Engineer: Which surface does this nanobody cover on its target, a type VI secretion protein from Enterobacterales?

The target is: MKISKYELPIIFDPSNLEKEIESWVKDSNLSELIAWLAAVLMPSELTESAILLRDIQIYLESPSSNLRWNIFKKSEEVGFSTTSGLLGLALFLLKGSMSPDEYEPVYPPDGVVEQIIGCILMLLIVSKSQAPSNEAEKLYIAWCNYKLQ

The starting binder is: QVQLVESGGGLVQPGGSLRLSCAASGFSFSSHFMNWVRQPPGKGLEWVSGISARGLLIVYADSVEGRFTIIRDNDKKMVYLQMTSLKTEDTAVYYCAKDNNGDGDKKDVSGLHEGQGTQVTVSS

The predicted pose of the binder on its target:
């Protein structure tokens, strides 16, 4: 079964696209968004970025602290100007503390992970030569259909 | 053969400033997350700040955010802690520490600091 644009809970208005993406992320399970985005990004990635995306998928099935920290290390190496690097950063911040495991935890401010995921979505949307609102709608439909599987 | 040598501590009045240094050797410094931890008198170790290998993630404990700045120099294999607006509760022995991530299966958390530390005393 596929979701059509006439069944969407969010209508992407060209004049307010960033706020509509923010609403999408706010209403979503963040681990599930990250899993989906890893799958969305994988076909267009090679070498180090592909390894990072695979490690993200492995982590979400089989979490470990060592893998979480190695995902961060790889994410910084591929760079936070890339969608893959941002996705690894989002996972790292969502799943634990920014301090070493043996010390009192330190978490990012509320909303930081959501902002990073929103940035990834914007980068995906604007990387096409099509109208951004149409591309945002296509991506959102793909997400809704992913959740039905 | 990991060595971390802290220096730059001393006696300072409240509101004062100090800069701590950490010289690193015996490991691939530029690939490790580096940390400052401290031990106040009569207390356990307290994490202060950390900086990722390329410096793109910098994290502070709430008690020092806005007052302390962590800096690294990968060419010189140095980590620094610039401390300002010092308070009496900042009195501690300060250690720098590397993470053990990326060293294979090393899980010795007791080895997070390798030096003798540097004493910071904030007193009137």
């Amino acid at each position: 079964m596929k979701i059509s644009k006439y069944e969407l809970p969010i209508i992407f208005d060209p004049s307010n696209l960033e706020k509509e993406i923010e609403s999408w992320v706010k209403d979503s399970n963040l681990s599930e968004l990250i899993a989906w985005l890893a799958a969305v990004l994988m076909p267009s990635e090679l070498t180090e970025s592909a390894i990072l995306l695979r490690d993200i998928q492995i982590y979400l099935e089989s979490p470990s602290s060592n893998l979480r920290w190695n995902i961060f290390k790889k994410s910084e190496e591929v760079g936070f100007s890339t969608t893959s690097g941002l996705l690894g950063l989002a996972l790292f911040l969502l799943k634990g503390s920014m301090s070493p495991d043996e010390y009192e935890p330190v978490y990012p401010p509320d909303g930081v992970v959501e902002q990073i995921i929103g940035c990834i979505l914007m980068l995906l949307i604007v990387s096409k030569s099509q109208a951004p609102s149409n591309e945002a709608e296509k991506l959102y439909i793909a997400w809704c259909n992913y959740k039905l599987q | 053969q990991v060595q971390l040598v802290e220096s730059g501590g001393g006696l300072v009045q409240p509101g004062g400033s100090l800069r701590l240094s950490c010289a690193a050797s015996g490991f691939s410094f530029s690939s490790h997350f580096m940390n400052w931890v401290r031990q106040p008198p009569g207390k356990g170790l307290e994490w202060v700040s950390g900086i990722s290998a390329r410096g793109l993630l910098i994290v502070y404990a709430d008690s020092v955010e806005g007052r302390f700045t962590i800096i690294r120099d990968n060419d010189k294999k140095m980590v620094y802690l610039q401390m300002t607006s010092l308070k009496t509760e900042d009195t501690a022995v300060y250690y720098c520490a590397k993470d053990n991530n990326g060293d294979g299966d090393k899980k010795d958390v007791s080895g997070l600091h390798e030096g003798q530390g540097t004493q910071v005393t904030v007193s009137s």

Analyst: It begins on a patch running from target Trp69, Phe72 and Glu76 to Tyr103 and Val106, numbering each chain sequentially. Binder Phe33 rests against the first two, while the backbone of binder residues 53 to 56 hydrogen-bonds to target Glu76. All structures here are predicted, and all outcomes are computed from them rather than measured.

Engineer: What does Arg54Gln/Leu56Met do to the starting binder?

Analyst: It is predicted to weaken binding greatly. Met56 keeps leucine's contacts, but Gln54 loses arginine's packing and hydrogen bond with target Glu77. The pose shifts, and binder Gly55 and Asn101 also lose contacts. Arginine may suit this acidic spot, though the edits are not separated.

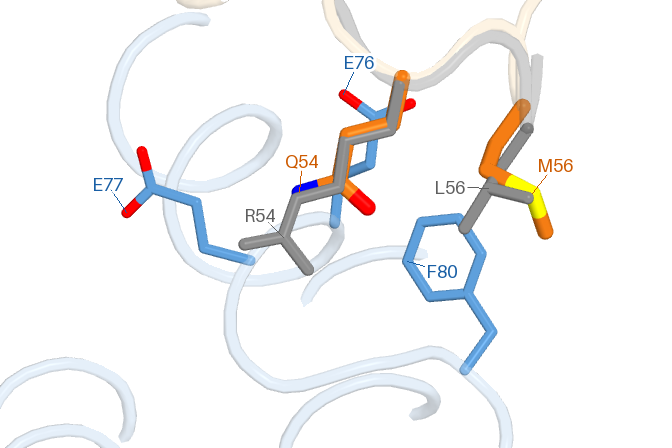
Leu56Met/Arg54Gln is shown by target Glu76, Glu77 and Phe80, with old side chains gray, new ones orange and target residues blue. These views use one predicted model apiece and draw its polar contacts as dashes; the text counts only contacts that most of the models share.

Engineer: And Phe33Trp/Asn101Phe, again on the starting binder?

Analyst: This design is far superior by the score and becomes the running best. The binder moves, giving up the contacts of Phe33 and Asn101 with target Trp69, and of Val37 with target Tyr103. Neither new ring finds a consistent partner, so the contacts leave the gain unexplained.

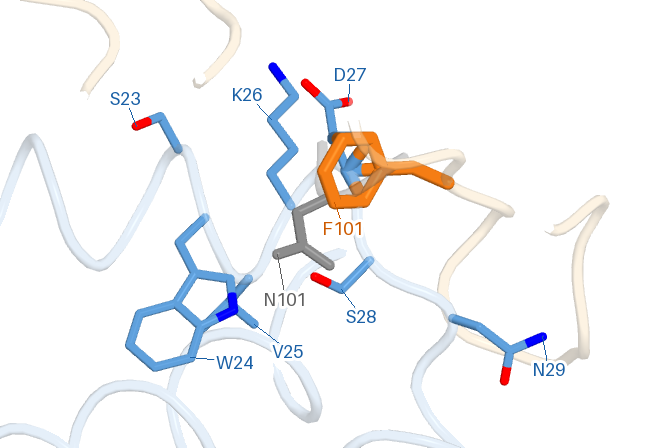
Asn101Phe is shown near target Ser23 through Asn29, with the old binder overlaid on the new pose.

Engineer: What comes of adding Lys107Gly/Val109His?

Analyst: The pair is predicted to strengthen binding and is carried forward. Position 107 has no stable contact before or after, and His109 only grazes target Leu148, which explains little. This running best sits on a different, helical face from the start: binder Trp33 lies against target Glu20, Ser23, Trp24 and Tyr140, and binder Phe101 against target Cys144, Lys147 and Leu148.

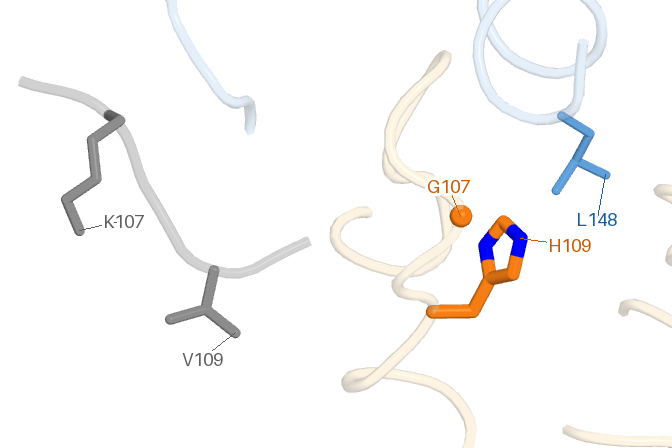
Val109His/Lys107Gly is shown with target Leu148, with the old binder overlaid on the new pose.

Engineer: How does Trp33Met/Leu56Ser compare with that?

Analyst: It is predicted to destabilize the complex severely. Methionine lacks the broad ring and hydrogen-bond donor with which Trp33 engages target Ser23 and the Glu20 backbone. The binder returns to the original patch, where Ser56 bonds to target Glu76. Losing tryptophan is a plausible cause, although Leu56's packing on target Asn16 and Leu17 goes too.

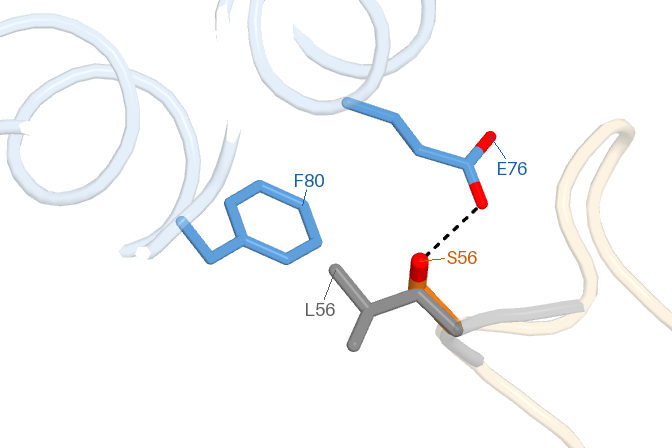
Leu56Ser is shown by target Glu76 and Phe80, with the old binder overlaid on the new pose.

Engineer: What about Arg54Tyr/Asp99Ile?

Analyst: By the score, it is far inferior. In the running best, Arg54 lies against target Lys19 and Glu20, and Asp99 brushes target Asp27. The variant has no reliable placement, so its contacts are unknown. Isoleucine may suit the polar surroundings of position 99 poorly.

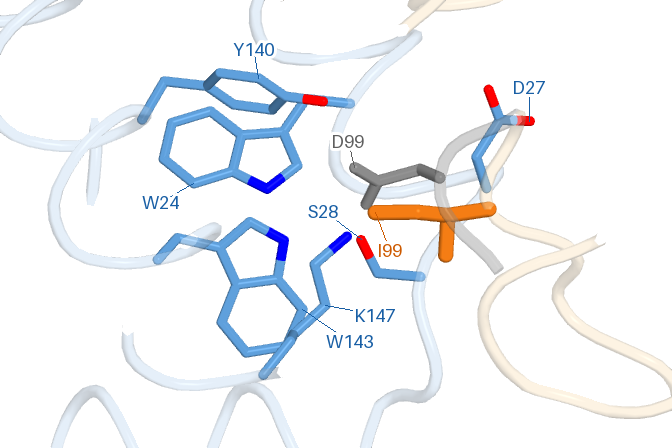
Asp99Ile is overlaid on the earlier pose near target Asp27, Tyr140, Trp143 and Lys147.

Engineer: Suppose the edits are Ser52Gly/Gly102Arg.

Analyst: Binding is predicted to weaken sharply, and no trustworthy pose emerges. Glycine removes the hydroxyl that Ser52 offers to target Glu20, while arginine adds bulk and positive charge where Gly102 skims target Lys147. Either could be responsible.

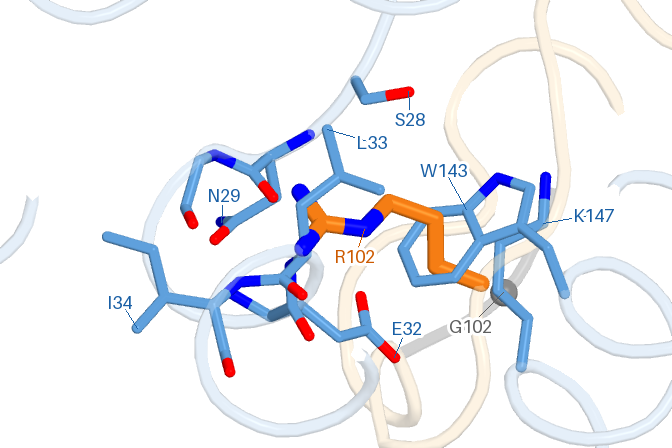
Gly102Arg is overlaid on the earlier pose near target Glu32, Trp143 and Lys147.

Engineer: How does Asp99Glu/Phe101Leu fare?

Analyst: It is about level by the score, so the running best stays. In a shifted pose, the longer Glu99 hydrogen-bonds to target Tyr140 and Trp143 and forms a salt bridge with Lys147. Leu101, however, loses phenylalanine's packing on target Cys144, Lys147 and Leu148. The gain and loss may cancel.

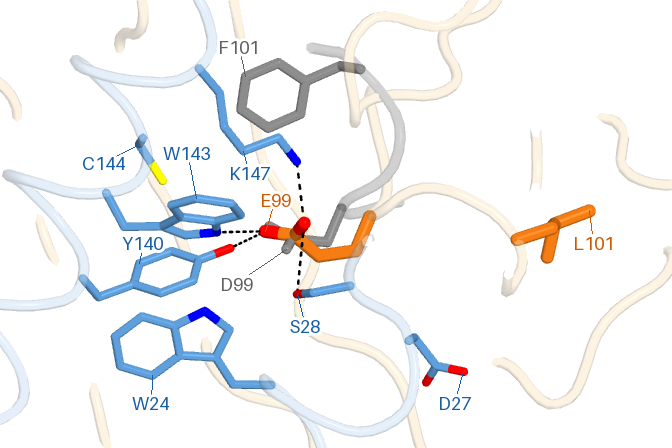
Asp99Glu/Phe101Leu is shown with target Asp27, Tyr140, Trp143, Cys144 and Lys147.

Engineer: And Gly55Tyr/Asp103Lys?

Analyst: That design is predicted to destabilize the complex. The backbone at position 55 trades target Glu20 for Glu76 on the original patch, and position 103 swaps a faint contact with target Lys147 for one with Glu102. The turn around Glu20 may prefer a small, flexible glycine, but the charge reversal could also matter.

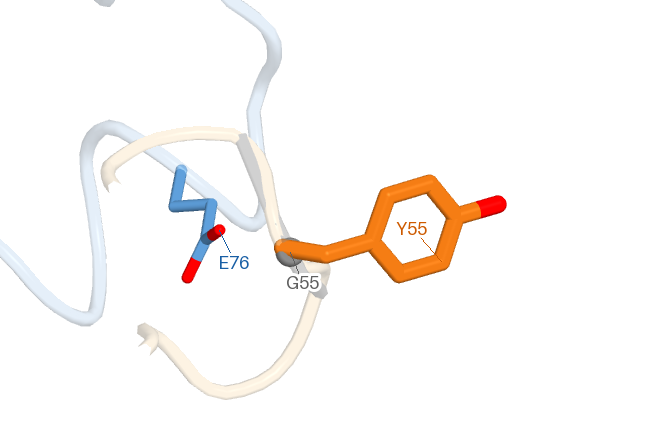
Gly55Tyr is shown by target Glu76, with the old binder overlaid on the new pose.

Engineer: What happens with Arg54Leu/Leu57Asp?

Analyst: Predicted binding is much weaker, and the pose is uncertain. Leu57 normally nestles among target Leu17, Ser133, Ala136 and Glu137. Aspartate would remove that nonpolar packing and put a negative charge beside a glutamate, a likely penalty whatever the loss of Arg54 contributes.

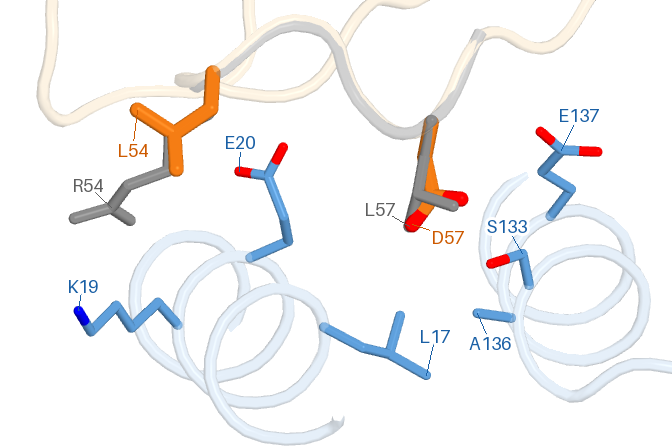
Leu57Asp/Arg54Leu is overlaid on the earlier pose near target Leu17, Lys19, Glu20 and Glu137.

Engineer: Where does Ser31Asn/Trp33Thr land?

Analyst: It is far inferior by the score. Thr33 retains none of tryptophan's contacts, and position 31 moves from the edge of target Ser23 and Asp27 to a backbone hydrogen bond with target Lys73. Again the binder leaves the helical face when Trp33 goes, suggesting that the ring anchors it there.

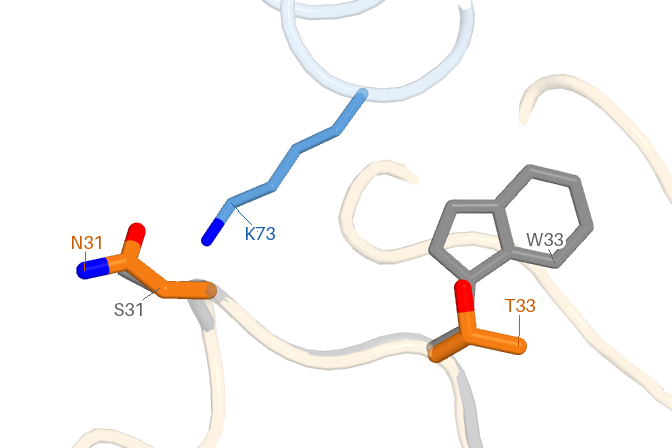
Trp33Thr/Ser31Asn is shown with target Lys73, with the old binder overlaid on the new pose.

Engineer: What is the result of Ala53Asp/Ile58Val?

Analyst: The complex is predicted to be strongly destabilized, with no dependable pose. Ala53 and Ile58 make backbone hydrogen bonds to target Glu20 and Glu137, respectively. Such bonds could survive a side-chain swap, but Asp53 would bring its own carboxylate near Glu20, so repulsion is a reasonable guess.

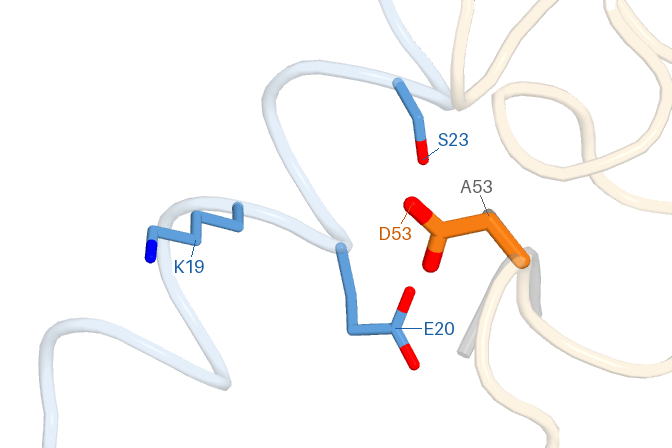
Ala53Asp is overlaid on the earlier pose near target Lys19, Glu20 and Ser23.

Engineer: How about Leu57Gln/Val59His?

Analyst: These edits are predicted to weaken binding greatly, and the binder cannot be placed with confidence. Leu57 and Val59 together cover a stretch from target Leu17 across Glu137 to Tyr140 and Ile141. Both replacements are more polar and probably fit that largely nonpolar surface less well.

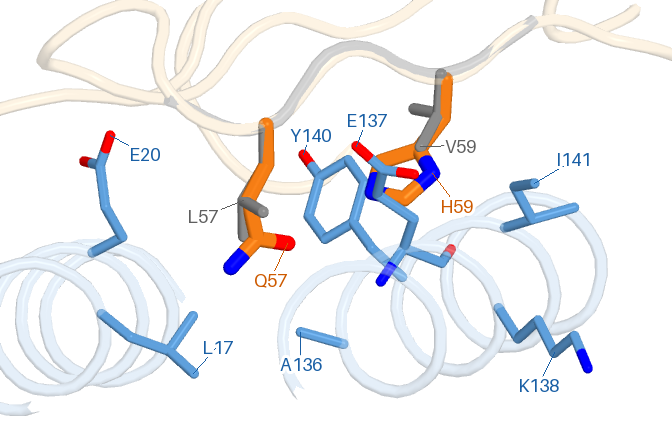
Leu57Gln/Val59His is overlaid on the earlier pose near target Leu17, Glu137, Tyr140 and Ile141.

Engineer: And Val59Asp/Gly104Gln?

Analyst: The score rates it far inferior, and its pose is unresolved. Gly104 only skirts target Glu32 and Lys147, whereas Val59 presses on target Glu137, Tyr140 and Ile141. Burying an acid there, next to another acid, seems the likelier problem.

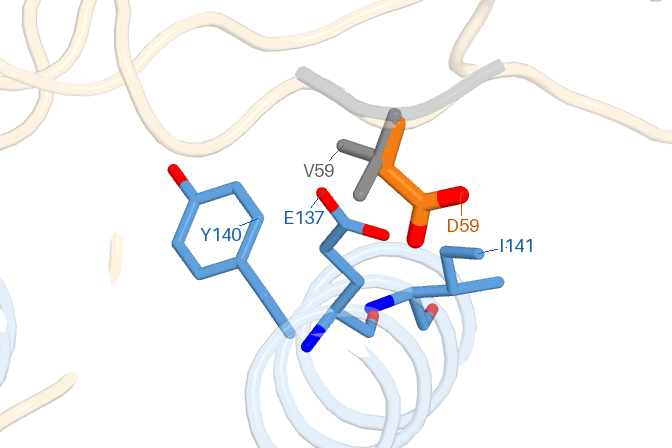
Val59Asp is overlaid on the earlier pose near target Glu137, Tyr140 and Ile141.

Engineer: What does Leu56Val/Phe101Arg do?

Analyst: Predicted binding is essentially unchanged, and the edits are not kept. Val56 holds target Glu20 but releases Asn16 and Leu17. As the pose shifts, Arg101 leaves phenylalanine's site to lie against target Asp27 and Ser28 and form a salt bridge with Glu114, while binder Leu112 picks up target Leu148. The new contacts may offset those lost.

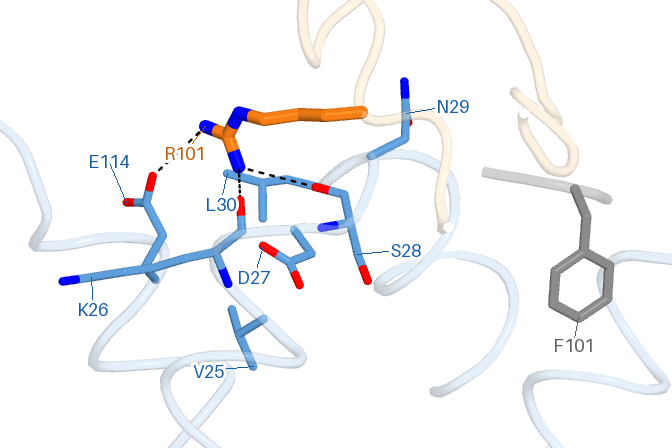
Phe101Arg is shown near target Lys26, Asp27, Ser28 and Glu114, with the old binder overlaid on the new pose.

Engineer: What about Arg54Phe/Gly104Asp?

Analyst: It roughly ties by the score, leaving the running best in place. Phe54 sits on target Glu76 and Glu77 instead of Lys19 and Glu20, binder Phe101 meets target Trp69, and Asp104 has no lasting partner. A return to the original patch therefore need not cost anything, and the contacts do not explain why.

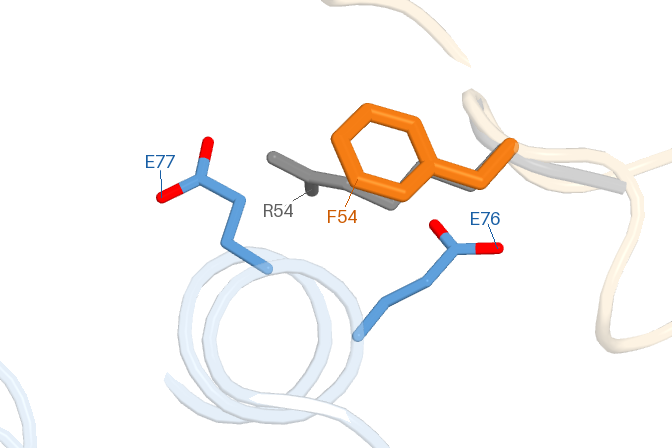
Arg54Phe is shown by target Glu76 and Glu77, with the old binder overlaid on the new pose.

Engineer: How does Leu56Ser/Lys106Asp fare?

Analyst: It is predicted to stabilize the complex and becomes the running best. Ser56 gives up leucine's packing but keeps the backbone bond to target Glu20 and adds one from its hydroxyl. The pose adjusts, and binder Asp99 now engages target Ser28, Tyr140, Trp143 and Lys147. Position 106 makes no regular contact either way, though its charge could contribute. Since serine is acceptable here, Trp33Met looks the likelier cause of the earlier Trp33Met/Leu56Ser loss.

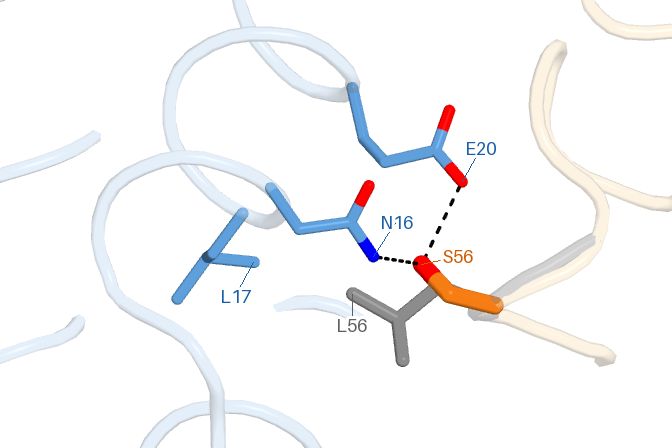
Leu56Ser is shown with target Asn16, Leu17 and Glu20.

Engineer: And Ser31Asp/Leu57Phe on that design?

Analyst: It is inferior by the score. The binder relocates, with Phe57 against target Phe72, Leu89, Leu93 and Met98 rather than Leu17, Ser133 and Glu137. Asp31 ends up near the like-charged target Glu77, and binder Asp99 loses target Ser28 and Tyr140. The larger ring may favor a competing site.

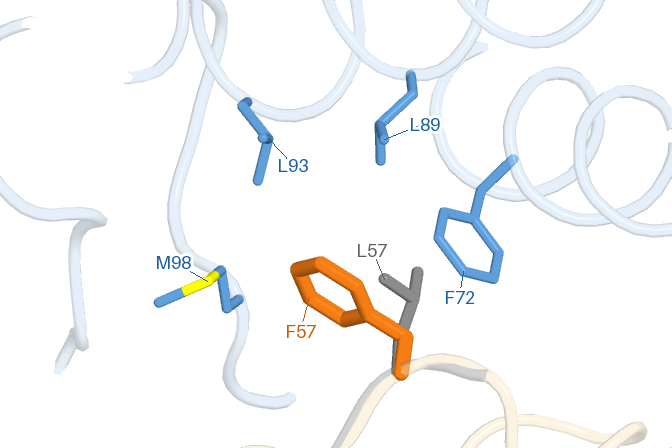
Leu57Phe is shown among target Phe72, Leu89, Leu93 and Met98, with the old binder overlaid on the new pose.

Engineer: What comes of Ser56Gly/Gly102Lys?

Analyst: Binding is predicted to weaken. Gly56 keeps the backbone bond to target Glu20 but loses the side-chain one, and Lys102, like glycine, hardly reaches target Lys147. Binder Trp33 gains a bond to target Ser23, yet binder Asp99 loses target Ser28 and Tyr140 and sits near the like-charged Asp27. This fits a useful Ser56 hydroxyl without isolating it.

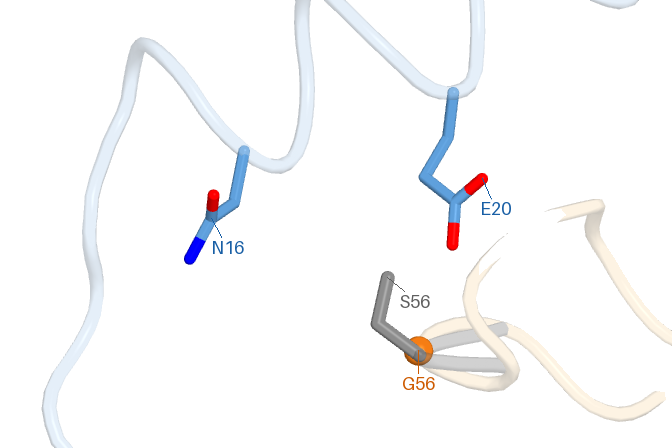
Ser56Gly is shown with target Asn16 and Glu20.

Engineer: Which design is best overall?

Analyst: The one carrying Phe33Trp/Leu56Ser/Asn101Phe/Lys106Asp/Lys107Gly/Val109His, which is far superior to the start by the score and has a confidently predicted interface.

Its sequence is: QVQLVESGGGLVQPGGSLRLSCAASGFSFSSHWMNWVRQPPGKGLEWVSGISARGSLIVYADSVEGRFTIIRDNDKKMVYLQMTSLKTEDTAVYYCAKDNFGDGDDGDHSGLHEGQGTQVTVSS

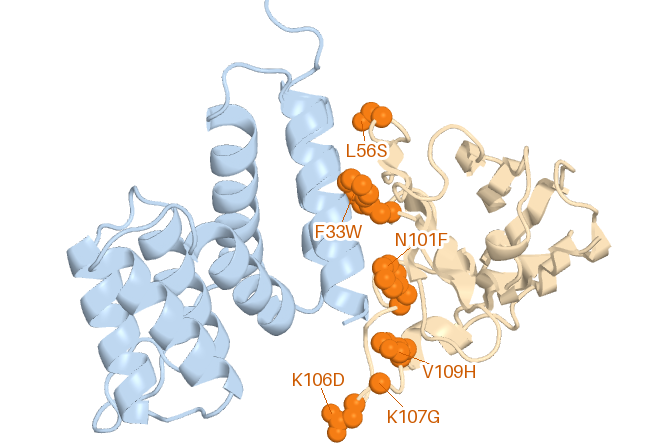
The whole final complex is shown with the target pale blue, the binder pale orange and side chains that differ from the start as orange spheres.

Engineer: So what does this target want from a binder?

Analyst: The predictions favor covering the helices that bear target Glu20 and Tyr140, with binder Trp33 spanning both. Binder residues 52 to 56 surround Glu20 with backbone hydrogen bonds and the hydroxyls of Ser52 and Ser56. Modest nonpolar side chains suit binder positions 57 and 59, and an acid at 99 can pair with target Lys147. Binder Phe101 covers target Cys144 and Leu148, although designs with leucine or arginine there hold level.

The predictions disfavor shrinking binder Trp33, removing either serine hydroxyl, placing acids at 53, 57 or 59, making 57 or 59 polar, adding rings at 55 or 57, and putting long positive side chains at 102. Because every edit comes paired with another, each of these single-position preferences remains an inference.